Q: Which surface of mannose-6-phosphate isomerase, here a bacterial sequence, does this 93-residue minibinder cover? These are the two starting sequences.
Target: MIKTKTVEKPWGCYTDYYRTNSVVFKRIVVNPGEELSYQLHHKREEFWYVLSGNGMLRLNSSSWYVRPGMSFHIKTNESHQLINDGDEKIIVFEMQFGTCLEDDIVRLEDKYGRQGESGMGDS
Starting binder: MNEENLTPEEKKELKKRRKEARKIIKQAKKLLKKMEKYGFSDEKLIEVVVFAILMLEFLMTMPDPEKIAIVAKDAKKLFKQLLKTYKEEKKKQ

Folding the sequences together gives this model.
């Protein structure tokens, strides 16, 4: 069996499946009515694949409806936020690649009061 | 970075790195077919194999041979771990 660690958050949870300094593979669950922070990263890019659920992605100045099977490439310094405005969990694969540092996060908006913070390695 | 802006030397390197990534994708798809054929039910392992395939197929769209090389190196390590785990799990069936 693959050993994993699930981290509970106010908005849902995430599970790290694979982690090196260059590549991270996460499974992210966002509960109905919850959202990730509106955030960016300086040294990593992300690839997202929507496994299940429906919601909204803010990416820079654009908003996208998300559905299962859609994927998104998020480049360095691109602001992004996953929002679950639906009634089921959203489950996303997130791959990070580049220089993957847990403290490489700038929160621009955060429902949970962490705006303007960098570091501390969570969504 | 657009692929059309690459030098001939950079295009050659990109082709090389994409070929390496395609080999890994092929191996991952074979593993997934084996898991399906034998009714393998470890959902977490299946999910990781599926995600690794999606990851590498995205990688193939990048016109950046350095990024491909970095991710492919880690993808190769991950697939060795997945194949080992699959073989161990199969013995329990």
């Amino acid at each position: 069996m693959i050993k994993t660690k699930t981290v509970e958050k106010p908005w849902g949870c995430y599970t790290d499946y694979y982690r090196t300094n260059s590549v991270v593979f996460k499974r992210i669950v966002v509960n109905p009515g919850e959202e990730l922070s509106y955030q960016l990263h300086h040294k990593r890019e992300e690839f997202w694949y929507v496994l299940s659920g429906n919601g909204m992605l803010r990416l820079n100045s654009s908003s996208w409806y998300v559905r299962p099977g859609m994927s998104f490439h998020i480049k360095t310094n691109e602001s992004h936020q996953l929002i679950n405005d639906g009634d089921e969990k959203i489950i996303v694969f997130e791959m990070q690649f580049g220089t993957c540092l847990e403290d490489d996060i700038v929160r621009l908006e955060d429902k949970y009061g962490r705006q303007g913070e960098s570091g501390m390695g969570d969504s | 970075m657009n692929e059309e802006n690459l030098t001939p030397e950079e295009k050659k390197e990109l082709k090389k790195r994409r070929k390496e990534a395609r080999k890994i994708i092929k191996q991952a798809k074979k593993l997934l077919k084996k898991m399906e054929k034998y009714g393998f039910s470890d959902e977490k392992l299946i999910e990781v194999v599926v995600f690794a395939i999606l990851m590498l197929e995205f990688l193939m769209t990048m016109p950046d041979p350095e990024k491909i090389a970095i991710v492919a190196k880690d993808a190769k390590k991950l697939f060795k771990q997945l194949l080992k785990t699959y073989k161990e799990e199969k013995k329990k069936q």

A: It covers a face of neighbouring strands rich in aromatic and other greasy side chains: the target's Tyr17, Tyr18, Val23, Phe25, Phe47, Tyr49, Phe93, Met95 and Phe97. Charge is sparse there, with Arg27 and Glu45 as the main examples, while Met1, Ile2, Thr20 and Ser22 lie in loops at the margins. The binder lays two helices over this face. Helix 2 brings Phe51, Leu54, Met55 and Phe58 to the greasy strands; helix 3 brings Lys67 to Glu45, Asp74 to Tyr18 and Thr20, and Leu78 to Tyr18. Structures and outcomes alike are computed: every change in binding described here is predicted, and none has been measured.

Q: Start in helix 2, with Leu54→Ile. What does this replacement do?

A: It is predicted to improve binding, so Ile54 enters the parent sequence. In the parent, Leu54 packs against the target's Tyr49 and Phe93; Ile54 keeps Tyr49 but loses Phe93. The two side chains are equally greasy and of the same size, differing only in where they branch. The listed contacts don't explain the gain.

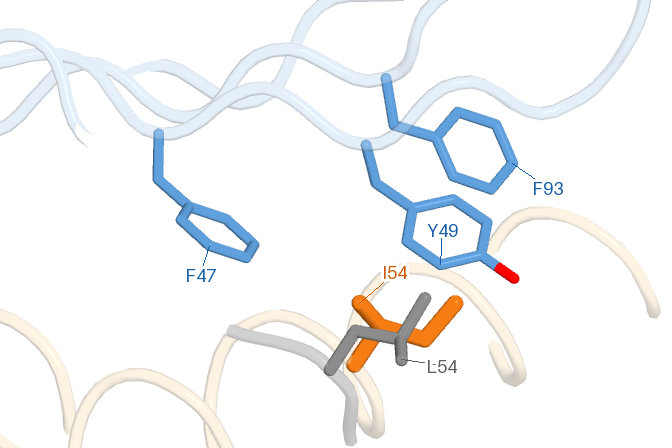
Leu54→Ile in close-up, with the old side chain gray, the new one orange and the target's Phe47, Tyr49 and Phe93 blue. Throughout, dashed lines are the polar contacts of just the one model drawn; the text counts only contacts that most of the models share.

Q: Now helix 3. What if Leu78→Gln puts a polar side chain there?

A: Predicted binding is strongly reduced, and the parent sequence keeps Leu78. That leucine packs on the target's Tyr18 and Phe25. For the mutant, the prediction doesn't settle on a trustworthy placement, so no contacts can be read for Gln78. A likely reason is polarity: glutamine's amide is a poor substitute for a greasy side chain beside two aromatic rings.

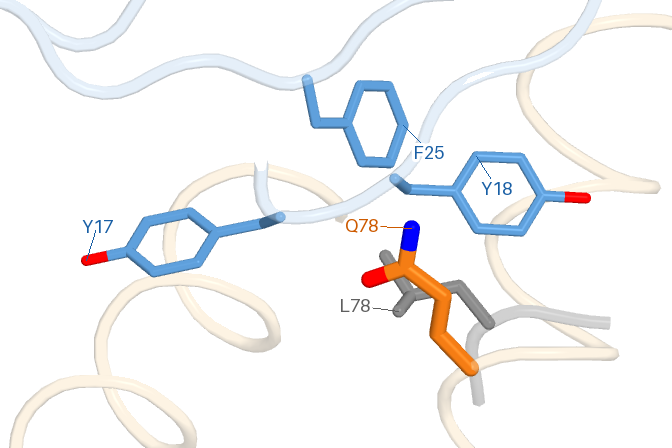
Leu78→Gln near the target's Tyr17, Tyr18 and Phe25, with the mutant laid onto the parent's pose.

Q: Back in helix 2, Met55 faces the middle of the strands. What about Met55→Phe?

A: This mutant is predicted to improve binding, and Phe55 joins Ile54 in the parent sequence. Met55 packs on the target's Phe47, Phe93 and Met95; Phe55 holds Phe47 and Met95 and exchanges Phe93 for Phe97. Nearby, the binder's Val48 picks up Phe25 and Phe93, although Glu47 loses its salt bridge with the target's Arg27. The gain probably reflects a bulky, wholly apolar ring suiting this greasy patch.

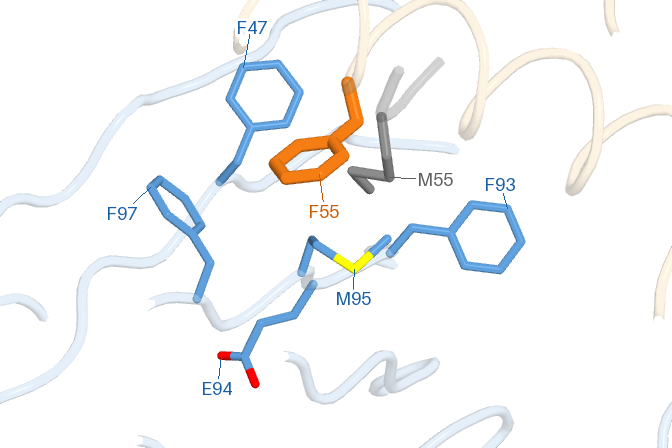
Met55→Phe beside the target's Phe47, Phe93, Glu94, Met95 and Phe97.

Q: Consider two replacements together: Glu47→Phe in helix 2 and Glu89→Lys near the end of helix 3. How does the pair fare?

A: Badly: the double mutant is predicted to impair binding strongly, and neither replacement is kept. Glu47 packs on the target's Leu51 and Phe93, whereas Phe47 of the binder packs on Tyr17 and Phe93. At the other site, Glu89 hydrogen-bonds to the backbone of the target's Met1, and Lys89 makes no lasting contact. Either change could be responsible, and the pair cannot say which.

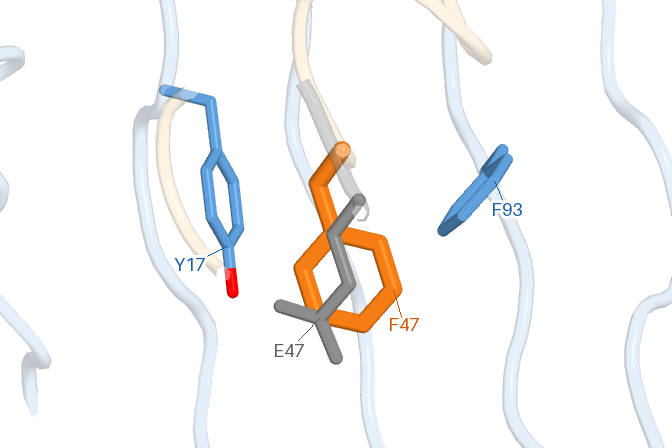
Glu47→Phe near the target's Tyr17 and Phe93, with the parent binder laid onto the mutant's pose.

Q: Asp74 is an acidic residue in helix 3. What happens with Asp74→Ala?

A: Predicted binding is greatly reduced, so Asp74 stays. In the parent sequence its side chain hydrogen-bonds to the target's Tyr18 and Thr20, its backbone also bonds to Tyr18, and it packs on Tyr18, Thr20 and Val23. Ala74 retains only the packing on Tyr18 and Val23. The probable cause is the lost hydrogen bonding, since alanine's side chain can offer none. A salt bridge regained between the binder's Glu47 and the target's Arg27 doesn't make up for it.

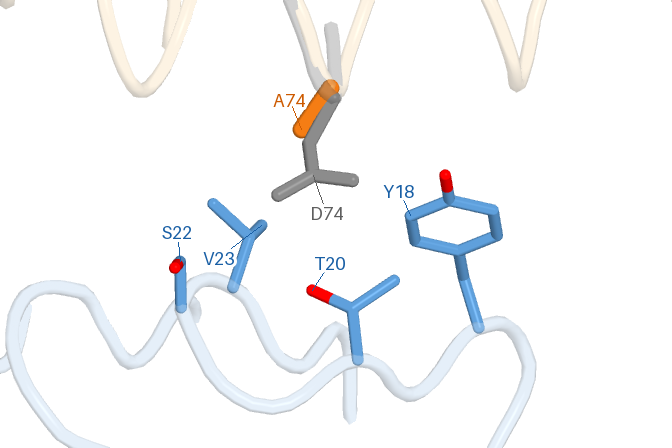
Asp74→Ala beside the target's Tyr18, Thr20, Ser22 and Val23.

Q: Further along helix 3, what does Thr85→Gln do?

A: It is predicted to impair binding, though less severely than the loss of Asp74, and Thr85 remains. The threonine packs on the target's Met1. Gln85 does the same, and its side chain adds a hydrogen bond to the backbone of Ile2. At the site itself, then, the mutant seems to gain. Elsewhere Asp74 loses its side-chain hydrogen bond to Tyr18, but the contacts give no firm explanation for the result.

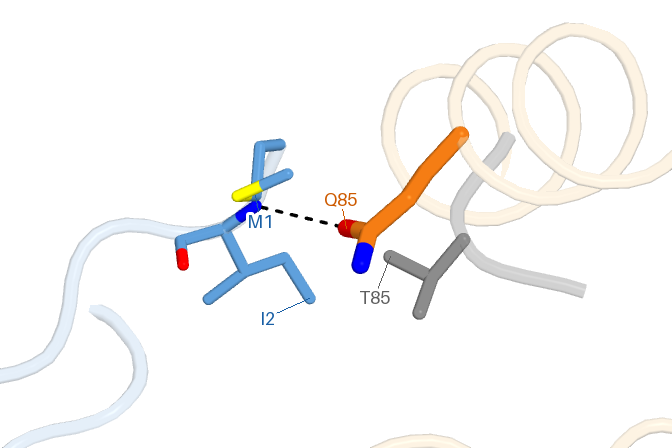
Thr85→Gln near the target's Met1 and Ile2.

Q: What if Glu47→Asp, which keeps the charge on a shorter side chain, is combined with Asp74→Ala?

A: Predicted binding falls sharply, and the parent sequence is unchanged. Asp47 keeps the contact with the target's Phe93 but not the one with Leu51. Ala74 again lacks the hydrogen bonds to Tyr18 and Thr20. Since Asp74→Ala alone is already predicted to be very harmful, the drop needs no contribution from position 47, whose own effect stays hidden.

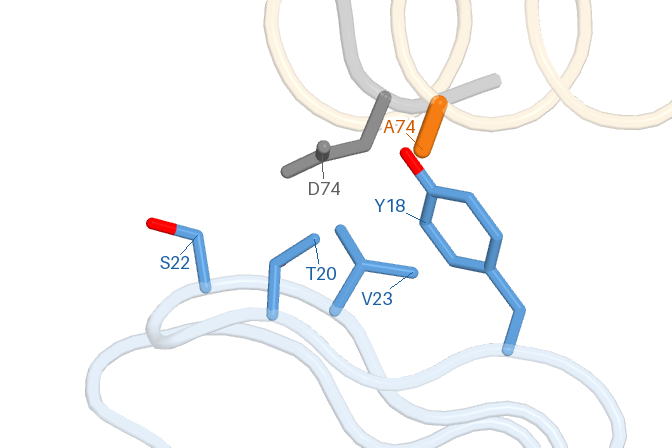
Asp74→Ala, from the mutant that also carries Glu47→Asp, with the target's Tyr18, Thr20, Ser22 and Val23.

Q: Phe58 sits near the end of helix 2. How does Phe58→Met compare?

A: The mutant is predicted to impair binding by a wide margin, and Phe58 is retained. The phenylalanine packs on the target's Phe47, His73 and Phe97. Met58 still reaches Phe47 and touches Ser71, but gives up His73 and Phe97. Losing that aromatic company is a plausible reason: methionine is greasy too, but it has no ring.

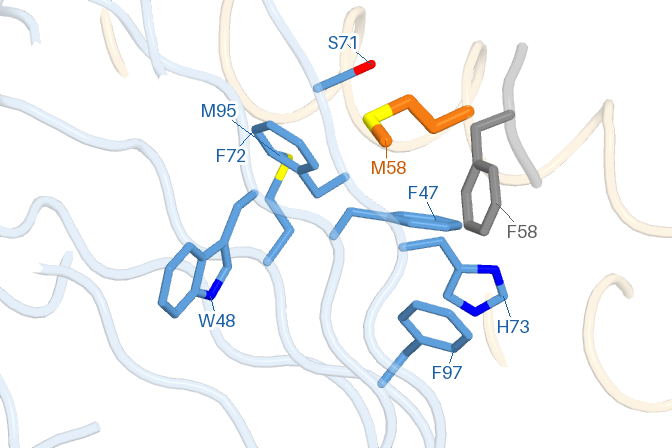
Phe58→Met among the target's Phe47, Trp48, Ser71, Phe72, His73, Met95 and Phe97.

Q: And Phe58→Tyr, which keeps the ring and adds a hydroxyl?

A: Predicted binding is again much reduced, so the parent sequence still has Phe58. Tyr58 packs on the target's Phe47 and His73 and gains a hydrogen bond to His73, yet it loses Phe97, as Met58 does. The added hydroxyl is probably unwelcome in such greasy surroundings, and the new hydrogen bond doesn't appear to pay for it.

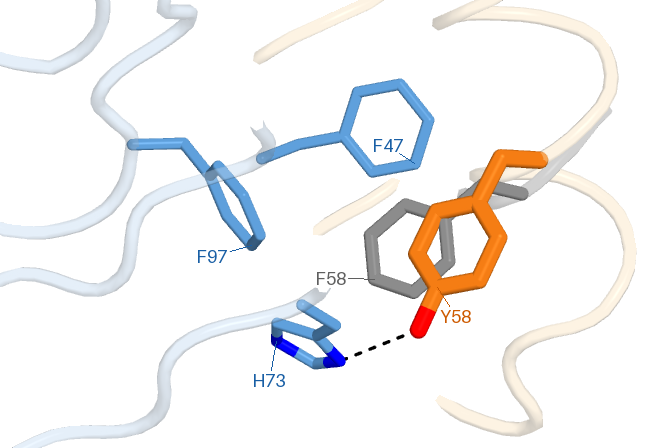
Phe58→Tyr beside the target's Phe47, His73 and Phe97.

Q: Return to position 74. Could a large aromatic side chain work there, as in Asp74→Tyr?

A: It is predicted to impair binding severely, and Asp74 stays in place. The backbone hydrogen bond to the target's Tyr18 survives, as does packing on Tyr18 and Thr20. What disappears is the aspartate side chain's hydrogen bonding to those two residues, along with the contact to Val23. Glu47 gains a hydrogen bond to Tyr17 and a salt bridge with Arg27, without rescuing the prediction. Together with the alanine mutant, this suggests that the acidic side chain itself matters.

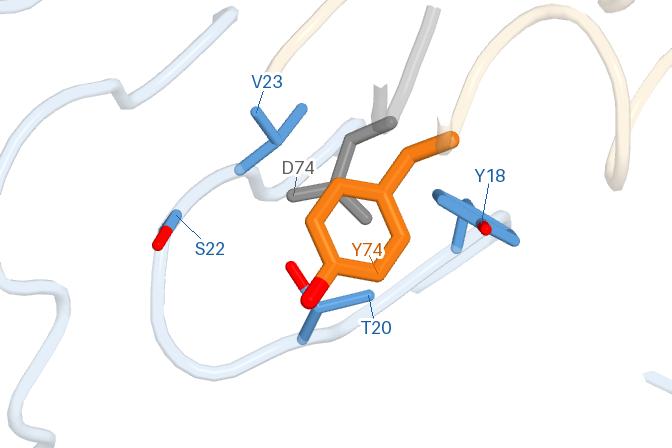
Asp74→Tyr near the target's Tyr18, Thr20, Ser22 and Val23.

Q: Next is another pair: Phe51→Tyr in helix 2 with Glu89→Lys in helix 3. What is the result?

A: Predicted binding is reduced, though not drastically, and both original residues stay. Phe51 packs on the target's Phe25, Phe47, Tyr49, Phe93 and Met95; Tyr51 keeps only Phe93 and Met95. Lys89 once more lacks the hydrogen bond that Glu89 makes to the backbone of Met1. The narrower packing and the lost bond are both candidates, and this mutant doesn't separate them.

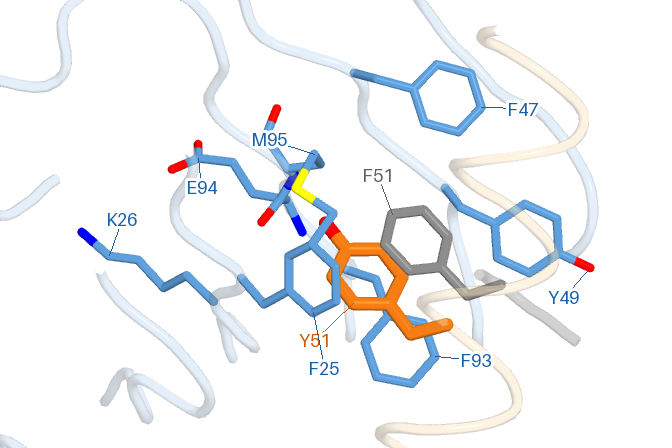
Phe51→Tyr among the target's Phe25, Lys26, Phe47, Tyr49, Phe93, Glu94 and Met95.

Q: How about Glu47→Ala together with Asp74→Ala?

A: This double mutant, too, is predicted to impair binding heavily, and the parent sequence doesn't change. Ala47 holds on to the target's Phe93 and drops Leu51, while Ala74 keeps Tyr18 and Val23 without the hydrogen bonds. The known cost of Asp74→Ala can account for the result, so it doesn't show whether the acid at 47 is needed.

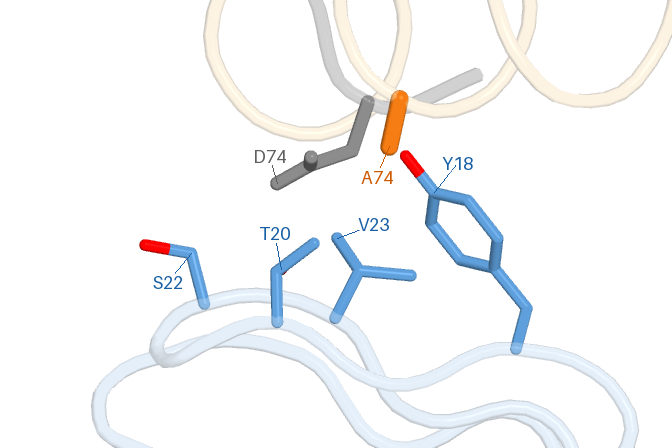
Asp74→Ala, from the mutant that also carries Glu47→Ala, with the target's Tyr18, Thr20, Ser22 and Val23.

Q: The parent sequence has Phe55. What does a hydroxyl do there, in Phe55→Tyr?

A: Predicted binding is strongly reduced, and Phe55 is kept. The phenylalanine packs on the target's Phe47, Met95 and Phe97. Tyr55 loses Phe47 but touches Val23, Phe25, Met95 and Phe97, so the number of neighbours isn't the problem. More likely, the polar hydroxyl is poorly suited to a patch this greasy. Val48 also loses its contacts with Phe25 and Phe93.

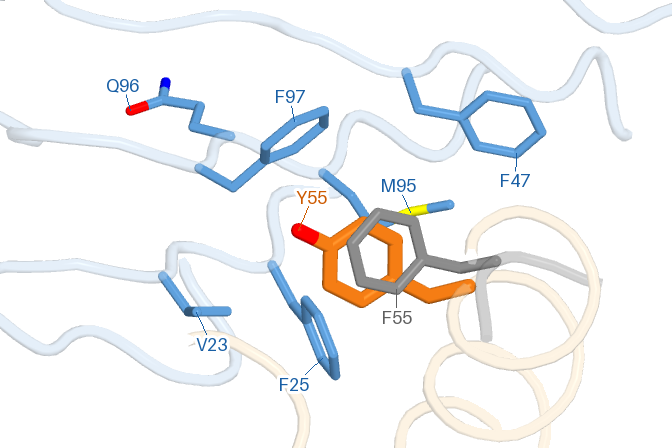
Phe55→Tyr beside the target's Val23, Phe25, Phe47, Met95, Gln96 and Phe97.

Q: Lys67, at the start of helix 3, carries a positive charge. What about Lys67→His?

A: The mutant is predicted to be much the weaker binder, so Lys67 remains. Lys67 forms a salt bridge with the target's Glu45 and packs on Phe97. His67 still packs on Phe97, and its side chain hydrogen-bonds to the backbone of Gly98, but the salt bridge is gone. That loss is the likely reason, because histidine is mostly uncharged near neutral pH.

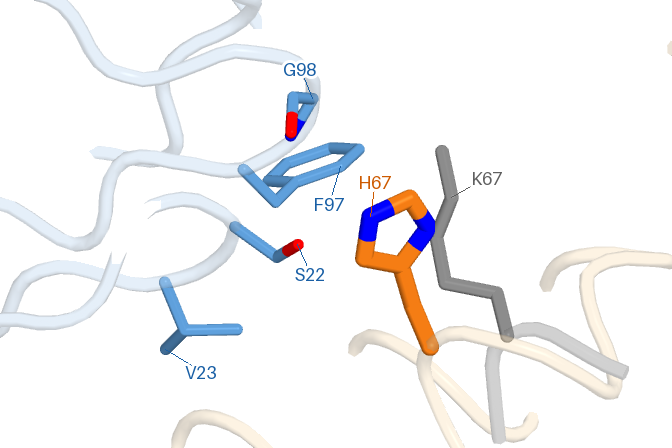
Lys67→His near the target's Ser22, Val23, Phe97 and Gly98, with the parent binder laid onto the mutant's pose.

Q: Asp42 lies in the loop before helix 2. Does Asp42→Asn matter?

A: Predicted binding is essentially unchanged, and the parent sequence keeps Asp42. The aspartate only grazes the target's Met1, and Asn42 has no lasting contact. With so little interaction to lose, removing the charge plausibly costs nothing.

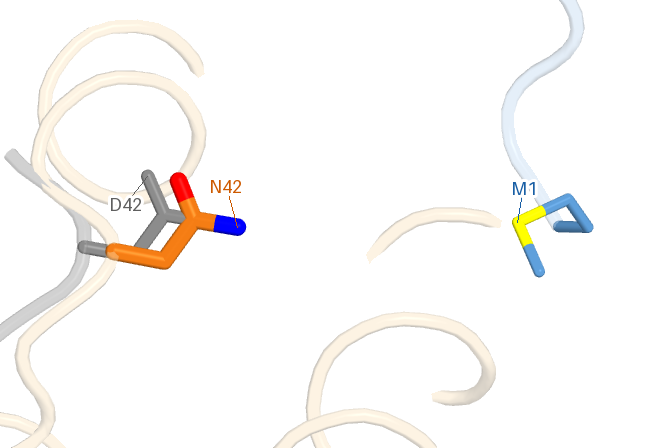
Asp42→Asn near the target's Met1.

Q: At position 78 again, what about the like-for-like Leu78→Ile?

A: It makes no real difference to predicted binding, and Leu78 stays. Both side chains pack on the target's Tyr18. They are equal in size and equally apolar, which probably explains the tie. Some neighbouring contacts do vanish, including Asp74's backbone hydrogen bond to Tyr18 and Leu82's packing on Ile2, without a visible penalty.

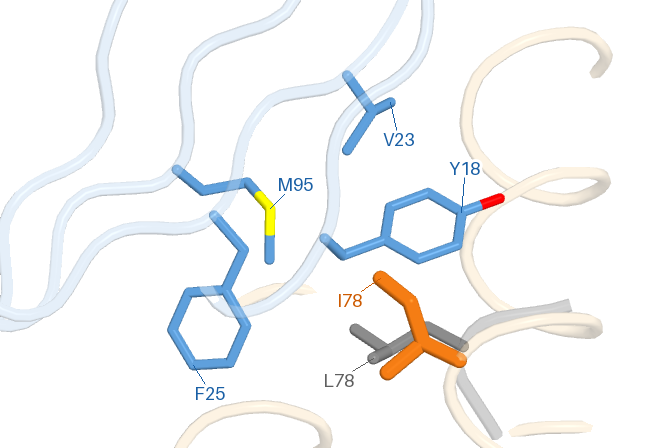
Leu78→Ile near the target's Tyr18, Val23, Phe25 and Met95.

Q: Now Lys44→Glu, at the start of helix 2, is paired with Leu78→Phe in helix 3. What follows?

A: The pair is predicted to improve binding, and both replacements enter the parent sequence beside Ile54 and Phe55. Lys44 packs on the target's Met1; Glu44 instead packs on Tyr17 and hydrogen-bonds to it. Leu78 packs on Tyr18, and Phe78 extends to Tyr17, Tyr18 and Phe25. The larger apolar ring and the new hydrogen bond could each help, but the credit belongs to the pair.

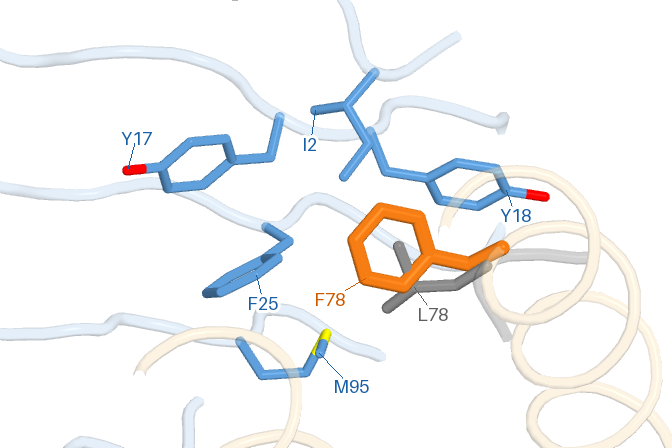
Leu78→Phe, from the mutant that also carries Lys44→Glu, with the target's Ile2, Tyr17, Tyr18, Phe25 and Met95.

Q: With that parent sequence, what do Glu47→Lys in helix 2 and Val71→Ile in helix 3 do together?

A: Predicted binding is about the same, so neither is adopted. Lys47 keeps the target's Phe93 and loses Leu51; Ile71 packs on Val23 and Phe97 exactly as Val71 does. Glu44 gains a salt bridge with Arg27, while Asp74 loses its side-chain hydrogen bond to Tyr18. Gains and losses may be cancelling out, and the separate effects remain unknown.

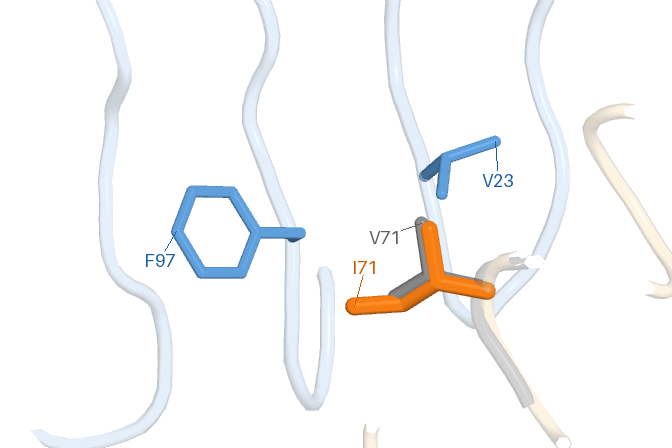
Val71→Ile, from the mutant that also carries Glu47→Lys, with the target's Val23 and Phe97.

Q: Which sequence is best overall, then?

A: It is the parent sequence carrying Lys44→Glu, Leu54→Ile, Met55→Phe and Leu78→Phe, predicted to bind far better than the starting design.
Final binder: MNEENLTPEEKKELKKRRKEARKIIKQAKKLLKKMEKYGFSDEELIEVVVFAIIFLEFLMTMPDPEKIAIVAKDAKKFFKQLLKTYKEEKKKQ

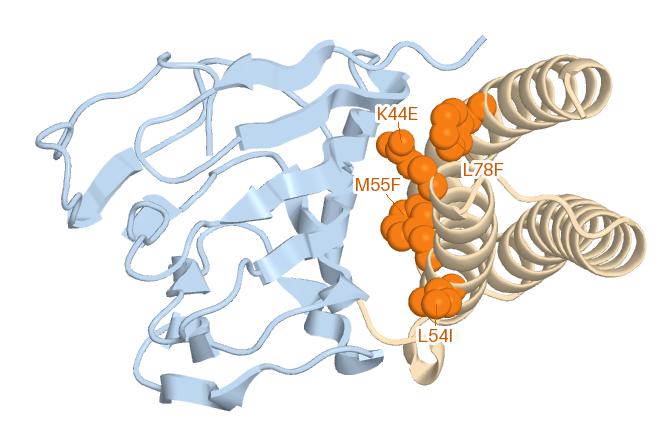
The whole final complex, with the target pale blue, the binder pale orange and the four replaced side chains as orange spheres.

Q: What does this target want from a binder?

A: The predictions favor a greasy, largely aromatic core with a few well-placed polar contacts around it. At positions 55 and 58, facing Phe47 and Phe97, they favor phenylalanine; tyrosine is heavily penalized at both, and methionine is the weaker choice at both. Phe51 spans the same strands and looks worth keeping, though its tyrosine mutant also changed Glu89. At 54, isoleucine is preferred to leucine for reasons the contacts don't show.

Position 78 needs an apolar side chain against Tyr18. Leucine and isoleucine are equivalent, glutamine is very damaging, and phenylalanine does well in company with Glu44.

Two polar positions stand out. Asp74 should stay, since neither alanine nor tyrosine replaces its side-chain hydrogen bonds to Tyr18 and Thr20. Lys67 should keep its charge opposite Glu45. Thr85 is preferred to glutamine, while Asp42 tolerates asparagine.

Some questions stay open. Position 47 was changed only alongside other residues, and so was 89, so their own needs are unresolved. What the predictions advise against is clearer: polar groups added to the greasy centre, and the loss of Asp74 or of the charge at Lys67. A new hydrogen bond is no guarantee either, as Tyr58, His67 and Gln85 each gain one and are still predicted to bind less well.